The starting design is a 63-residue minibinder with two helices, set against an antibiotic biosynthesis monooxygenase from Oxalobacteraceae.

Target: MFAVVFEVLPSPAGYQRYLDTAAALRPRLDEIPGFISIERFRCSTHPGWILSLSFWETEAALVQWRGHGEHHAAQSAGRTAIFDDYRIRVVRMLRQDEAVPAGTPLLVLQEYPVAGEKPRSKRFASLVSPDKDIDLWDADPAFAPQSVQETPASRIWRGTVMRDYGLFDRQQAPQHFPAVTREHQ

Starting design: EIMTEEEFKREQERILKEDIEYLKELLRRGEITKKEFERAVQFLIDKFYVRYEIFVLIKRENQ

Here is the predicted structure of the unmutated complex.
């Protein structure tokens, strides 16, 4: 299973349109057979940032998602694709007992963190689930704290970070496909 | 029933071209700036590549 951890800072002109588009499309996501999940969150620790968190396990889900071309055109068009900043991480989700080499860059996600505790890094509030918070932080297996406070409602995932890039940090960014160039404008 | 890597890539390229053509129209109408257009195109290309890479990774992991 792979996750896309997509953090965006929408431009001021596109901010509300991006949120409205996300809310309008949520019910259509639930109609896709074999779709795993996607959820959007408002960042509580860094105002203005939005997280789009999606999980992918099957090619069929990706094929079905692309088949909703009407929402892709609406989402891609206009100011909803204009961001002041963004960061994309591609993450391979680890099994609960999976061993990884020391020094492996990990991303840790905790659903329903302990109320009243400060987040280790970033905290996000779900745009659709009113009581759902998540915490995200970078970790290394050798330095990961074993004292993560949990409740029975807490869920913790780990993943290996395969790609980490954004609008300005391009070292791990993919090359442009040759068939899609600026001359296709 | 499941598309090949090349079929998926070609379909995603078709979608990307359609979206870029719409952004060109907004630029021509003056509804977005050249800077806004360039940022939006960069984001669409990054999104396309991420989807294609994940499709390839899942497909090859299932082999």
């Amino acid at each position: 299973m792979f996750a896309v951890v997509f953090e965006v800072l929408p431009s001021p002109a596109g901010y509300q349109r991006y949120l409205d588009t996300a809310a309008a499309l949520r019910p259509r996501l639930d109609e896709i057979p074999g779709f795993i999940s996607i959820e959007r969150f408002r960042c509580s620790t860094h105002p203005g940032w939005i997280l789009s968190l999606s999980f992918w396990e099957t090619e069929a889900a990706l094929v079905q998602w692309r088949g909703h071309g009407e929402h892709h055109a609406a989402q891609s068009a206009g100011r909803t694709a204009i961001f002041d900043d963004y960061r994309i991480r591609v993450v391979r989700m680890l099994r609960q007992d999976e061993a990884v080499p020391a020094g492996t860059p990990l991303l840790v996600l905790q659903e329903y963190p302990v109320a009243g505790e400060k987040p280790r890094s970033k905290r996000f509030a779900s745009l659709v689930s009113p009581d759902k918070d998540i915490d995200l932080w970078d970790a290394d297996p050798a330095f990961a704290p074993q004292s993560v406070q949990e409740t029975p409602a807490s869920r913790i995932w780990r993943g290996t970070v395969m790609r980490d890039y954004g609008l300005f940090d391009r070292q791990q960014a993919p090359q442009h496909f040759p068939a899609v160039t600026r001359e296709h404008q | 029933e499941i598309m090949t890597e090349e079929e998926f890539k070609r379909e995603q390229e078709r979608i990307l071209k359609e979206d870029i053509e719409y952004l060109k129209e907004l630029l021509r109408r003056g509804e977005i700036t050249k800077k806004e257009f360039e940022r939006a195109v960069q984001f669409l290309i990054d999104k396309f590549y991420v989807r294609y890479e994940i499709f390839v990774l899942i497909k090859r992991e299932n082999q």

The binder's first helix rests on the target's helical residues L62, V63 and R66. Its second runs across the target's strands, from F83 and Y86 to F2, forming salt bridges that include target R163 and R170. All structures here are predicted, and each outcome reflects a computed assessment of the interface, not a measurement. Every candidate is made from, and compared with, the best design so far, called the working design.

## Candidate 1

What happens with I15M in the first helix and Q42Y, L44G and F55Y in the second?

Result: The modelled interface deteriorates sharply, and the binder cannot be placed reliably. Previously, I15 touched target R66, Q42 met target R170, and F55 lay against target E59 and L62. L44 had no stable partner, though glycine there could loosen the helix. No single edit can be blamed.

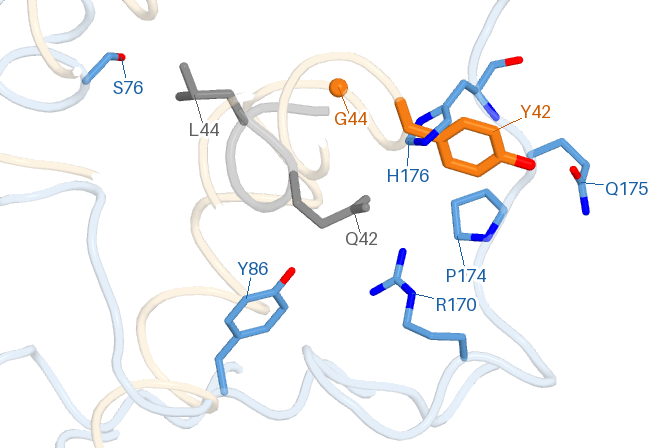
Q42Y and L44G are overlaid on the earlier pose near target Y86 and R170, with old side chains gray, new ones orange and target residues blue. Each close-up shows one of several predicted models, with close polar atoms joined by dashes; the discussion ignores those that don't recur across predictions.

## Candidate 2

How does E36Y, early in the second helix, fare?

Result: This one edit makes the modelled interface far worse, leaving no dependable pose. The glutamate lay against target I82. Losing its charge or adding a ring may matter, but that modest contact does not explain so large an effect.

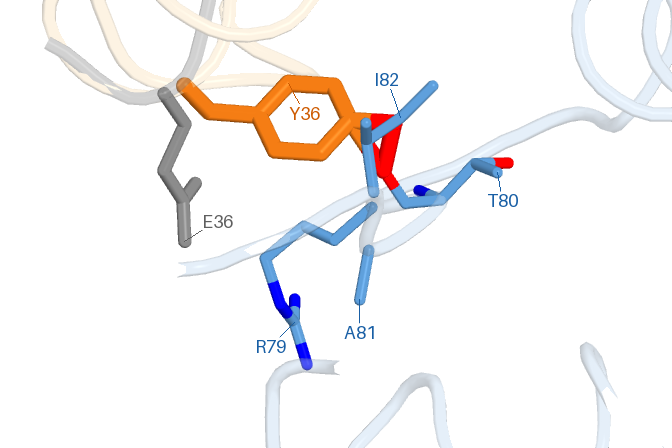
E36Y is shown beside target R79, T80, A81 and I82.

## Candidate 3

What comes of K9V in the first helix, E31W in the connecting loop, and E53W and I58M in the second helix?

Result: The modelled interface deteriorates severely, and its arrangement becomes uncertain. E31 had a backbone hydrogen bond with target R79, and I58 nestled among target F2 and residues 56 to 59. Tryptophan cannot reproduce the salt bridge from E53 to target R163, which is one possible cause among several.

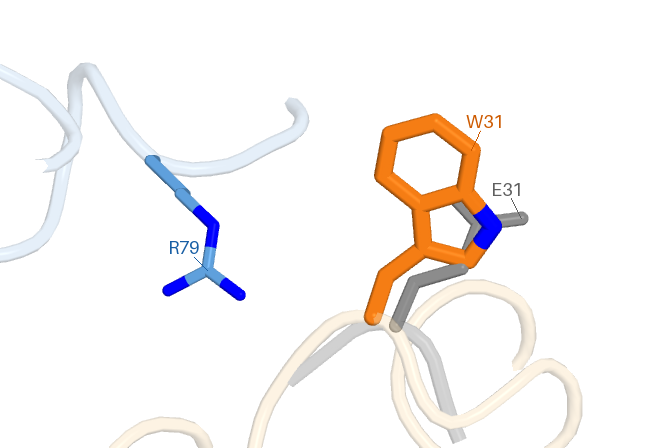
E31W is overlaid on the earlier pose beside target R79.

## Candidate 4

What does K47N do, midway along the second helix?

Result: The modelled interface is essentially unchanged. Lysine had no consistent partner, and the short, polar asparagine only grazes target F6 and I88. The starting design remains the working design.

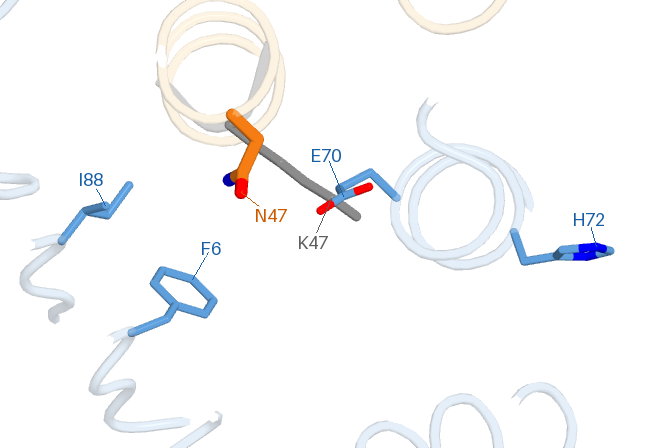
K47N is shown with target F6, E70, H72 and I88.

## Candidate 5

What about K47M at the same position?

Result: The modelled interface improves. Methionine settles against target W65, which lysine did not engage. Elsewhere, binder L16 and I20 pick up target F177 and V180, while a few other contacts lapse. Since asparagine made no difference, the gain probably comes from a flexible, nonpolar chain reaching an aromatic surface, beyond simply removing a charge. K47M is carried forward.

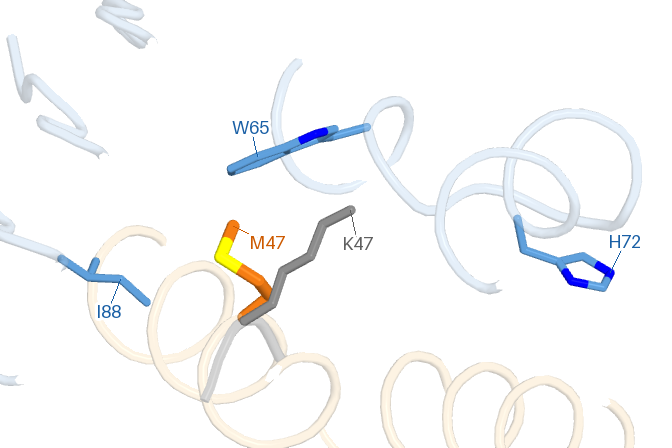
K47M is shown with target W65, H72 and I88.

## Candidate 6

How does the neighboring edit F48A turn out?

Result: The modelled interface holds steady. Phenylalanine leaned on target F177, which alanine scarcely reaches. Binder L16 and I45 also lose that residue, but K9 gains it, and E11 forms a salt bridge with target R66. These exchanges may offset one another. The edit is not adopted.

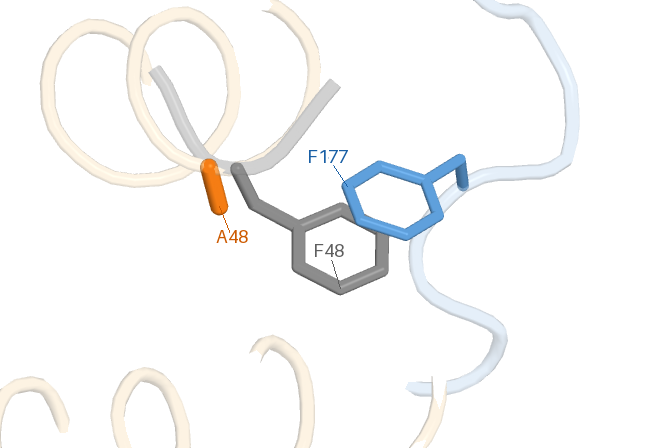
F48A is shown beside target F177.

## Candidate 7

What follows from F43A, also in the second helix?

Result: There is little change in the modelled interface. Alanine gives up target F6 but retains target F83 and Y86, including the backbone hydrogen bond with Y86. Binder M47 now touches target F6, perhaps covering for the missing ring. The working design keeps F43.

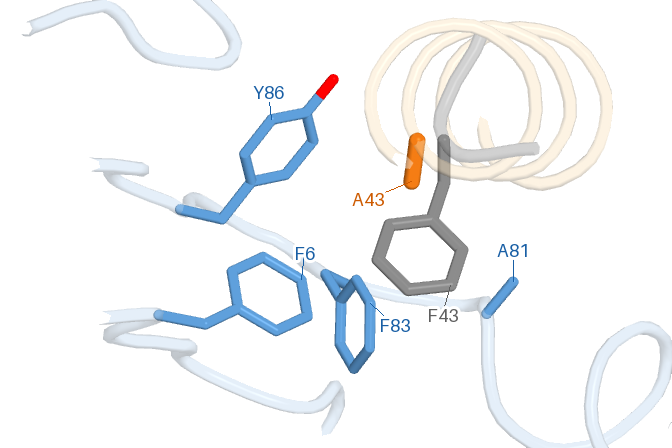
F43A is shown among target F6, A81, F83 and Y86.

## Candidate 8

What if I15Y, K17Y and E21T in the first helix accompany D46N in the second?

Result: The modelled interface deteriorates markedly. Y15 keeps target R66 and adds G67, while positions 17 and 21 remain without regular partners. N46 still hydrogen-bonds to target Y86, but the salt bridge to target R170 and the backbone hydrogen bond with target Y165 disappear. The lost charge is a plausible cause, though it is not isolated here.

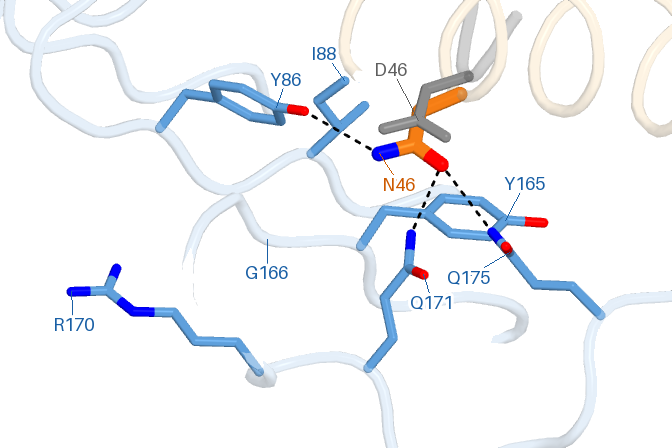
D46N is shown near target Y86, Y165 and R170.

## Candidate 9

What does D46V do by itself?

Result: The modelled interface deteriorates, and the binder shifts position. Valine touches target Y86, Y165 and R170, but forms neither the aspartate's hydrogen bonds nor its salt bridge. Together with the asparagine candidate, this suggests that the site prefers a carboxylate to a neutral group of similar size.

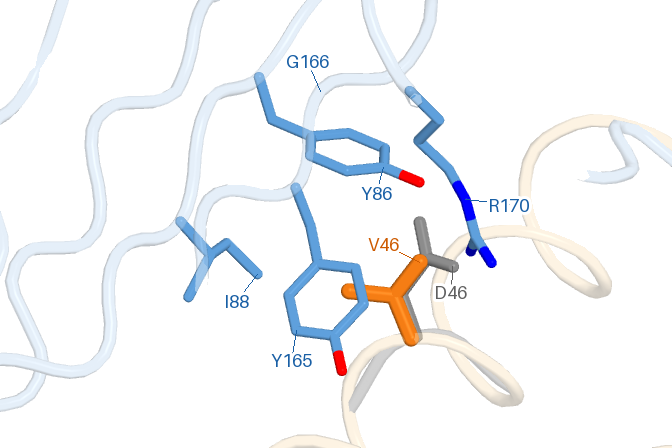
D46V is shown near target Y86, Y165 and R170.

## Candidate 10

How does I58L, late in the second helix, compare?

Result: The modelled interface stays about level. Leucine meets the same target residues as isoleucine, namely F2, E57, T58 and E59, so either branching pattern seems to fit. The salt bridge from binder K59 to target E59 lapses with no evident cost. I58 stays.

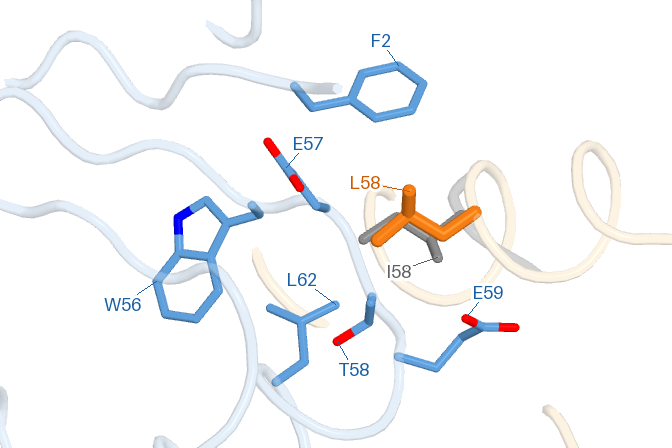
I58L is shown with target F2, E57, T58 and E59.

## Candidate 11

What is the effect of M3S near the N terminus, Q12V and K17V in the first helix, and I45W in the second?

Result: Together they make the modelled interface worse. S3 loses methionine's contact with target V63, and W45 keeps target V180 but loses F177. V12 sits more closely against target R66, while position 17 stays unengaged. Lost nonpolar contacts may outweigh the gains, but the edits cannot be separated.

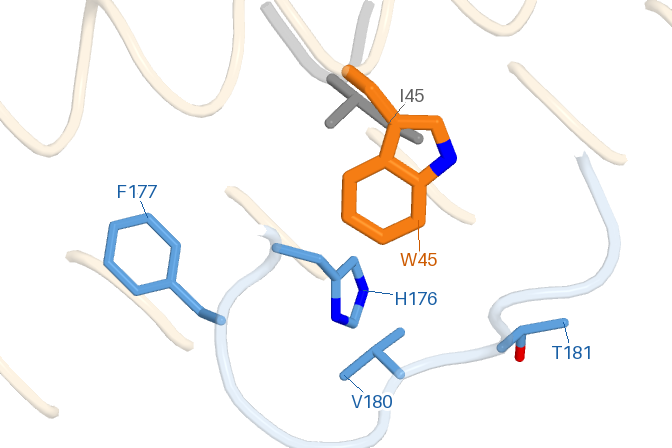
I45W is shown near target F177, V180 and T181.

## Candidate 12

Where do E13R in the first helix and D46S, M47F and K59Q in the second lead?

Result: A steep deterioration of the modelled interface follows, with no trustworthy placement. The edits remove the charges that paired D46 with target R170 and K59 with target E59, and put a rigid ring where methionine met target W65. This fits the earlier losses at position 46 without proving it responsible.

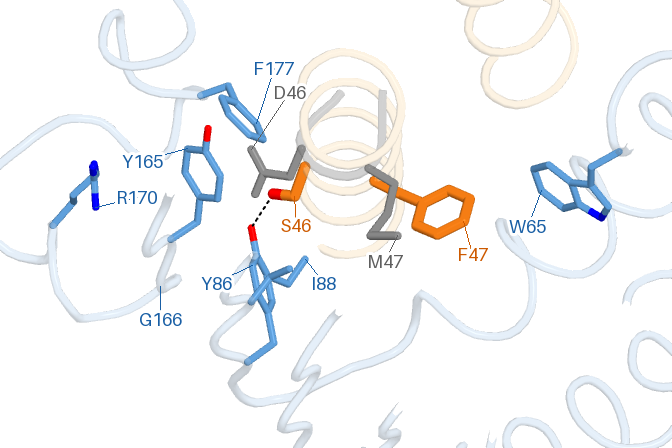
D46S and M47F are shown near target W65, Y86, Y165 and R170.

## Candidate 13

What happens when T33S in the loop joins F48A, Y49G and V50A in the second helix?

Result: The modelled interface improves. Y49 lay against target P174, H176 and F177, hydrogen-bonding to the backbone of the last two, whereas glycine only brushes them. A50 gives up valine's contacts with target V4, I88 and V90 but gains a backbone hydrogen bond with target Y165. A48 touches target F177, S33 has no stable partner, and binder K9 now reaches target H176.

Smaller side chains may let the helix seat more closely. F48A alone was neutral, and the others were not tried singly, so the credit belongs to the group. All four are carried forward.

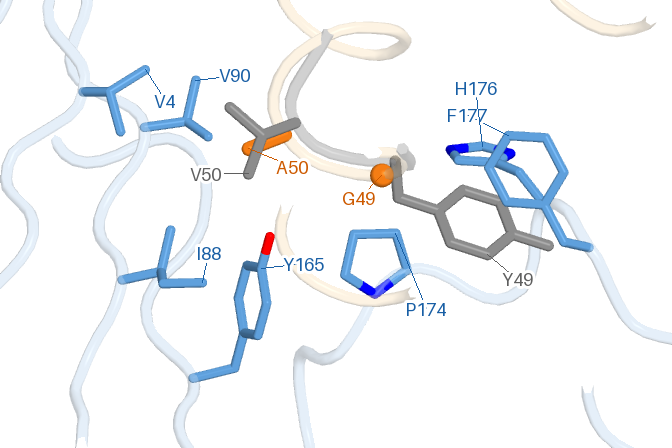
Y49G and V50A are shown near target I88, V90, Y165, H176 and F177.

## Candidate 14

How does I58L behave in this working design?

Result: Again, the modelled interface is much the same. Leucine preserves the contacts with target F2 and residues 57 to 59, although binder D19 loses target H71. The edit is set aside.

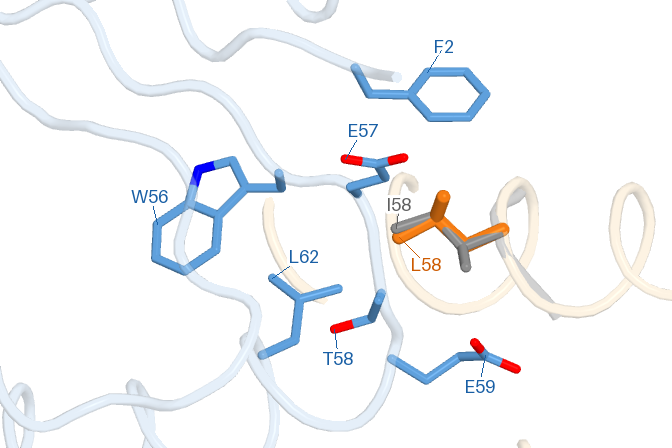
I58L is shown beside target F2, E57, T58 and E59.

## Candidate 15

What does E53D, which shortens an acid in the second helix, do?

Result: The modelled interface neither improves nor deteriorates appreciably. Aspartate loses touch with target P174 but keeps the salt bridge to target R163 and the hydrogen bond to target H176. Charge appears to matter more than length here. E53 is retained.

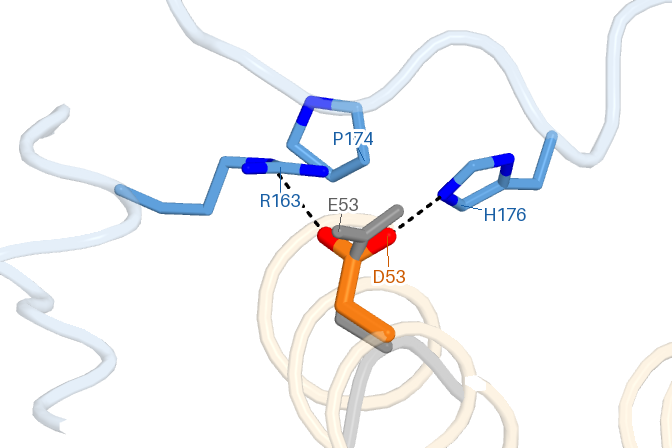
E53D is shown with target R163, P174 and H176.

## Candidate 16

How does E11Q in the first helix combine with Q42W, M47Y and F55K in the second?

Result: The modelled interface deteriorates greatly. Q11 loses the salt bridge to target R66, and W42 trades a hydrogen bond with target L167 for one with Y86. M47 had packed against target F6, E70 and I88, whereas tyrosine makes only glancing contacts. K55 gains a salt bridge to target E59 but loses L62. Poorer packing may contribute, though no edit is isolated.

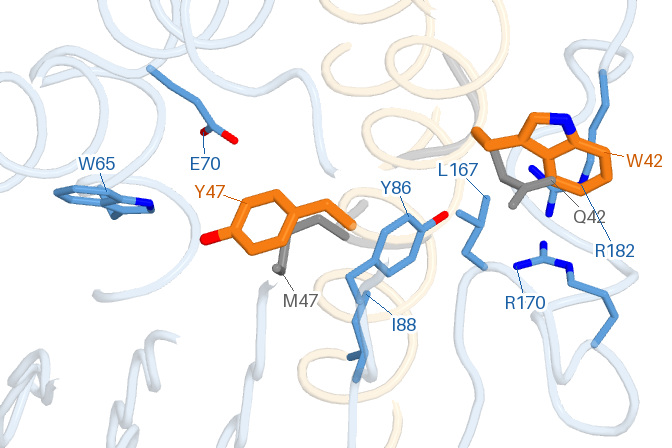
Q42W and M47Y are shown near target W65, E70, Y86, I88 and R170.

## The final design

The best design is candidate 13, which carries T33S, K47M, F48A, Y49G and V50A. Its modelled interface is confidently predicted and improves on the start.

Final design: EIMTEEEFKREQERILKEDIEYLKELLRRGEISKKEFERAVQFLIDMAGARYEIFVLIKRENQ

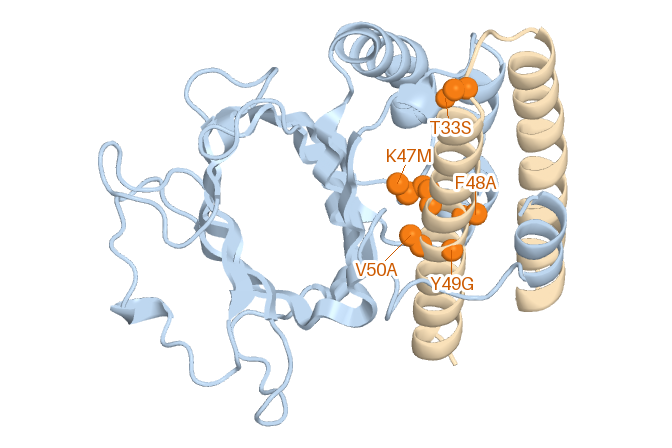
The final complex shows the target in pale blue, the binder in pale orange and the changed side chains as orange spheres.

The predictions favor a binder whose second helix carries aspartate at 46, facing target Y86, Y165 and R170, and flexible, nonpolar methionine at 47, near target F6 and I88. Small residues at 48 to 50 are favored as a group. Either acid serves at 53, opposite target R163, and isoleucine or leucine serves at 58, against target F2. Position 43 tolerated alanine in an earlier design. Nonpolar binder residues F8, I54 and F55 cover target L62, though none was tested alone.

The predictions argue against neutralizing D46 or placing tyrosine at 36. Aromatic rings at 42 and 47 also warrant caution, although they appeared only alongside other edits.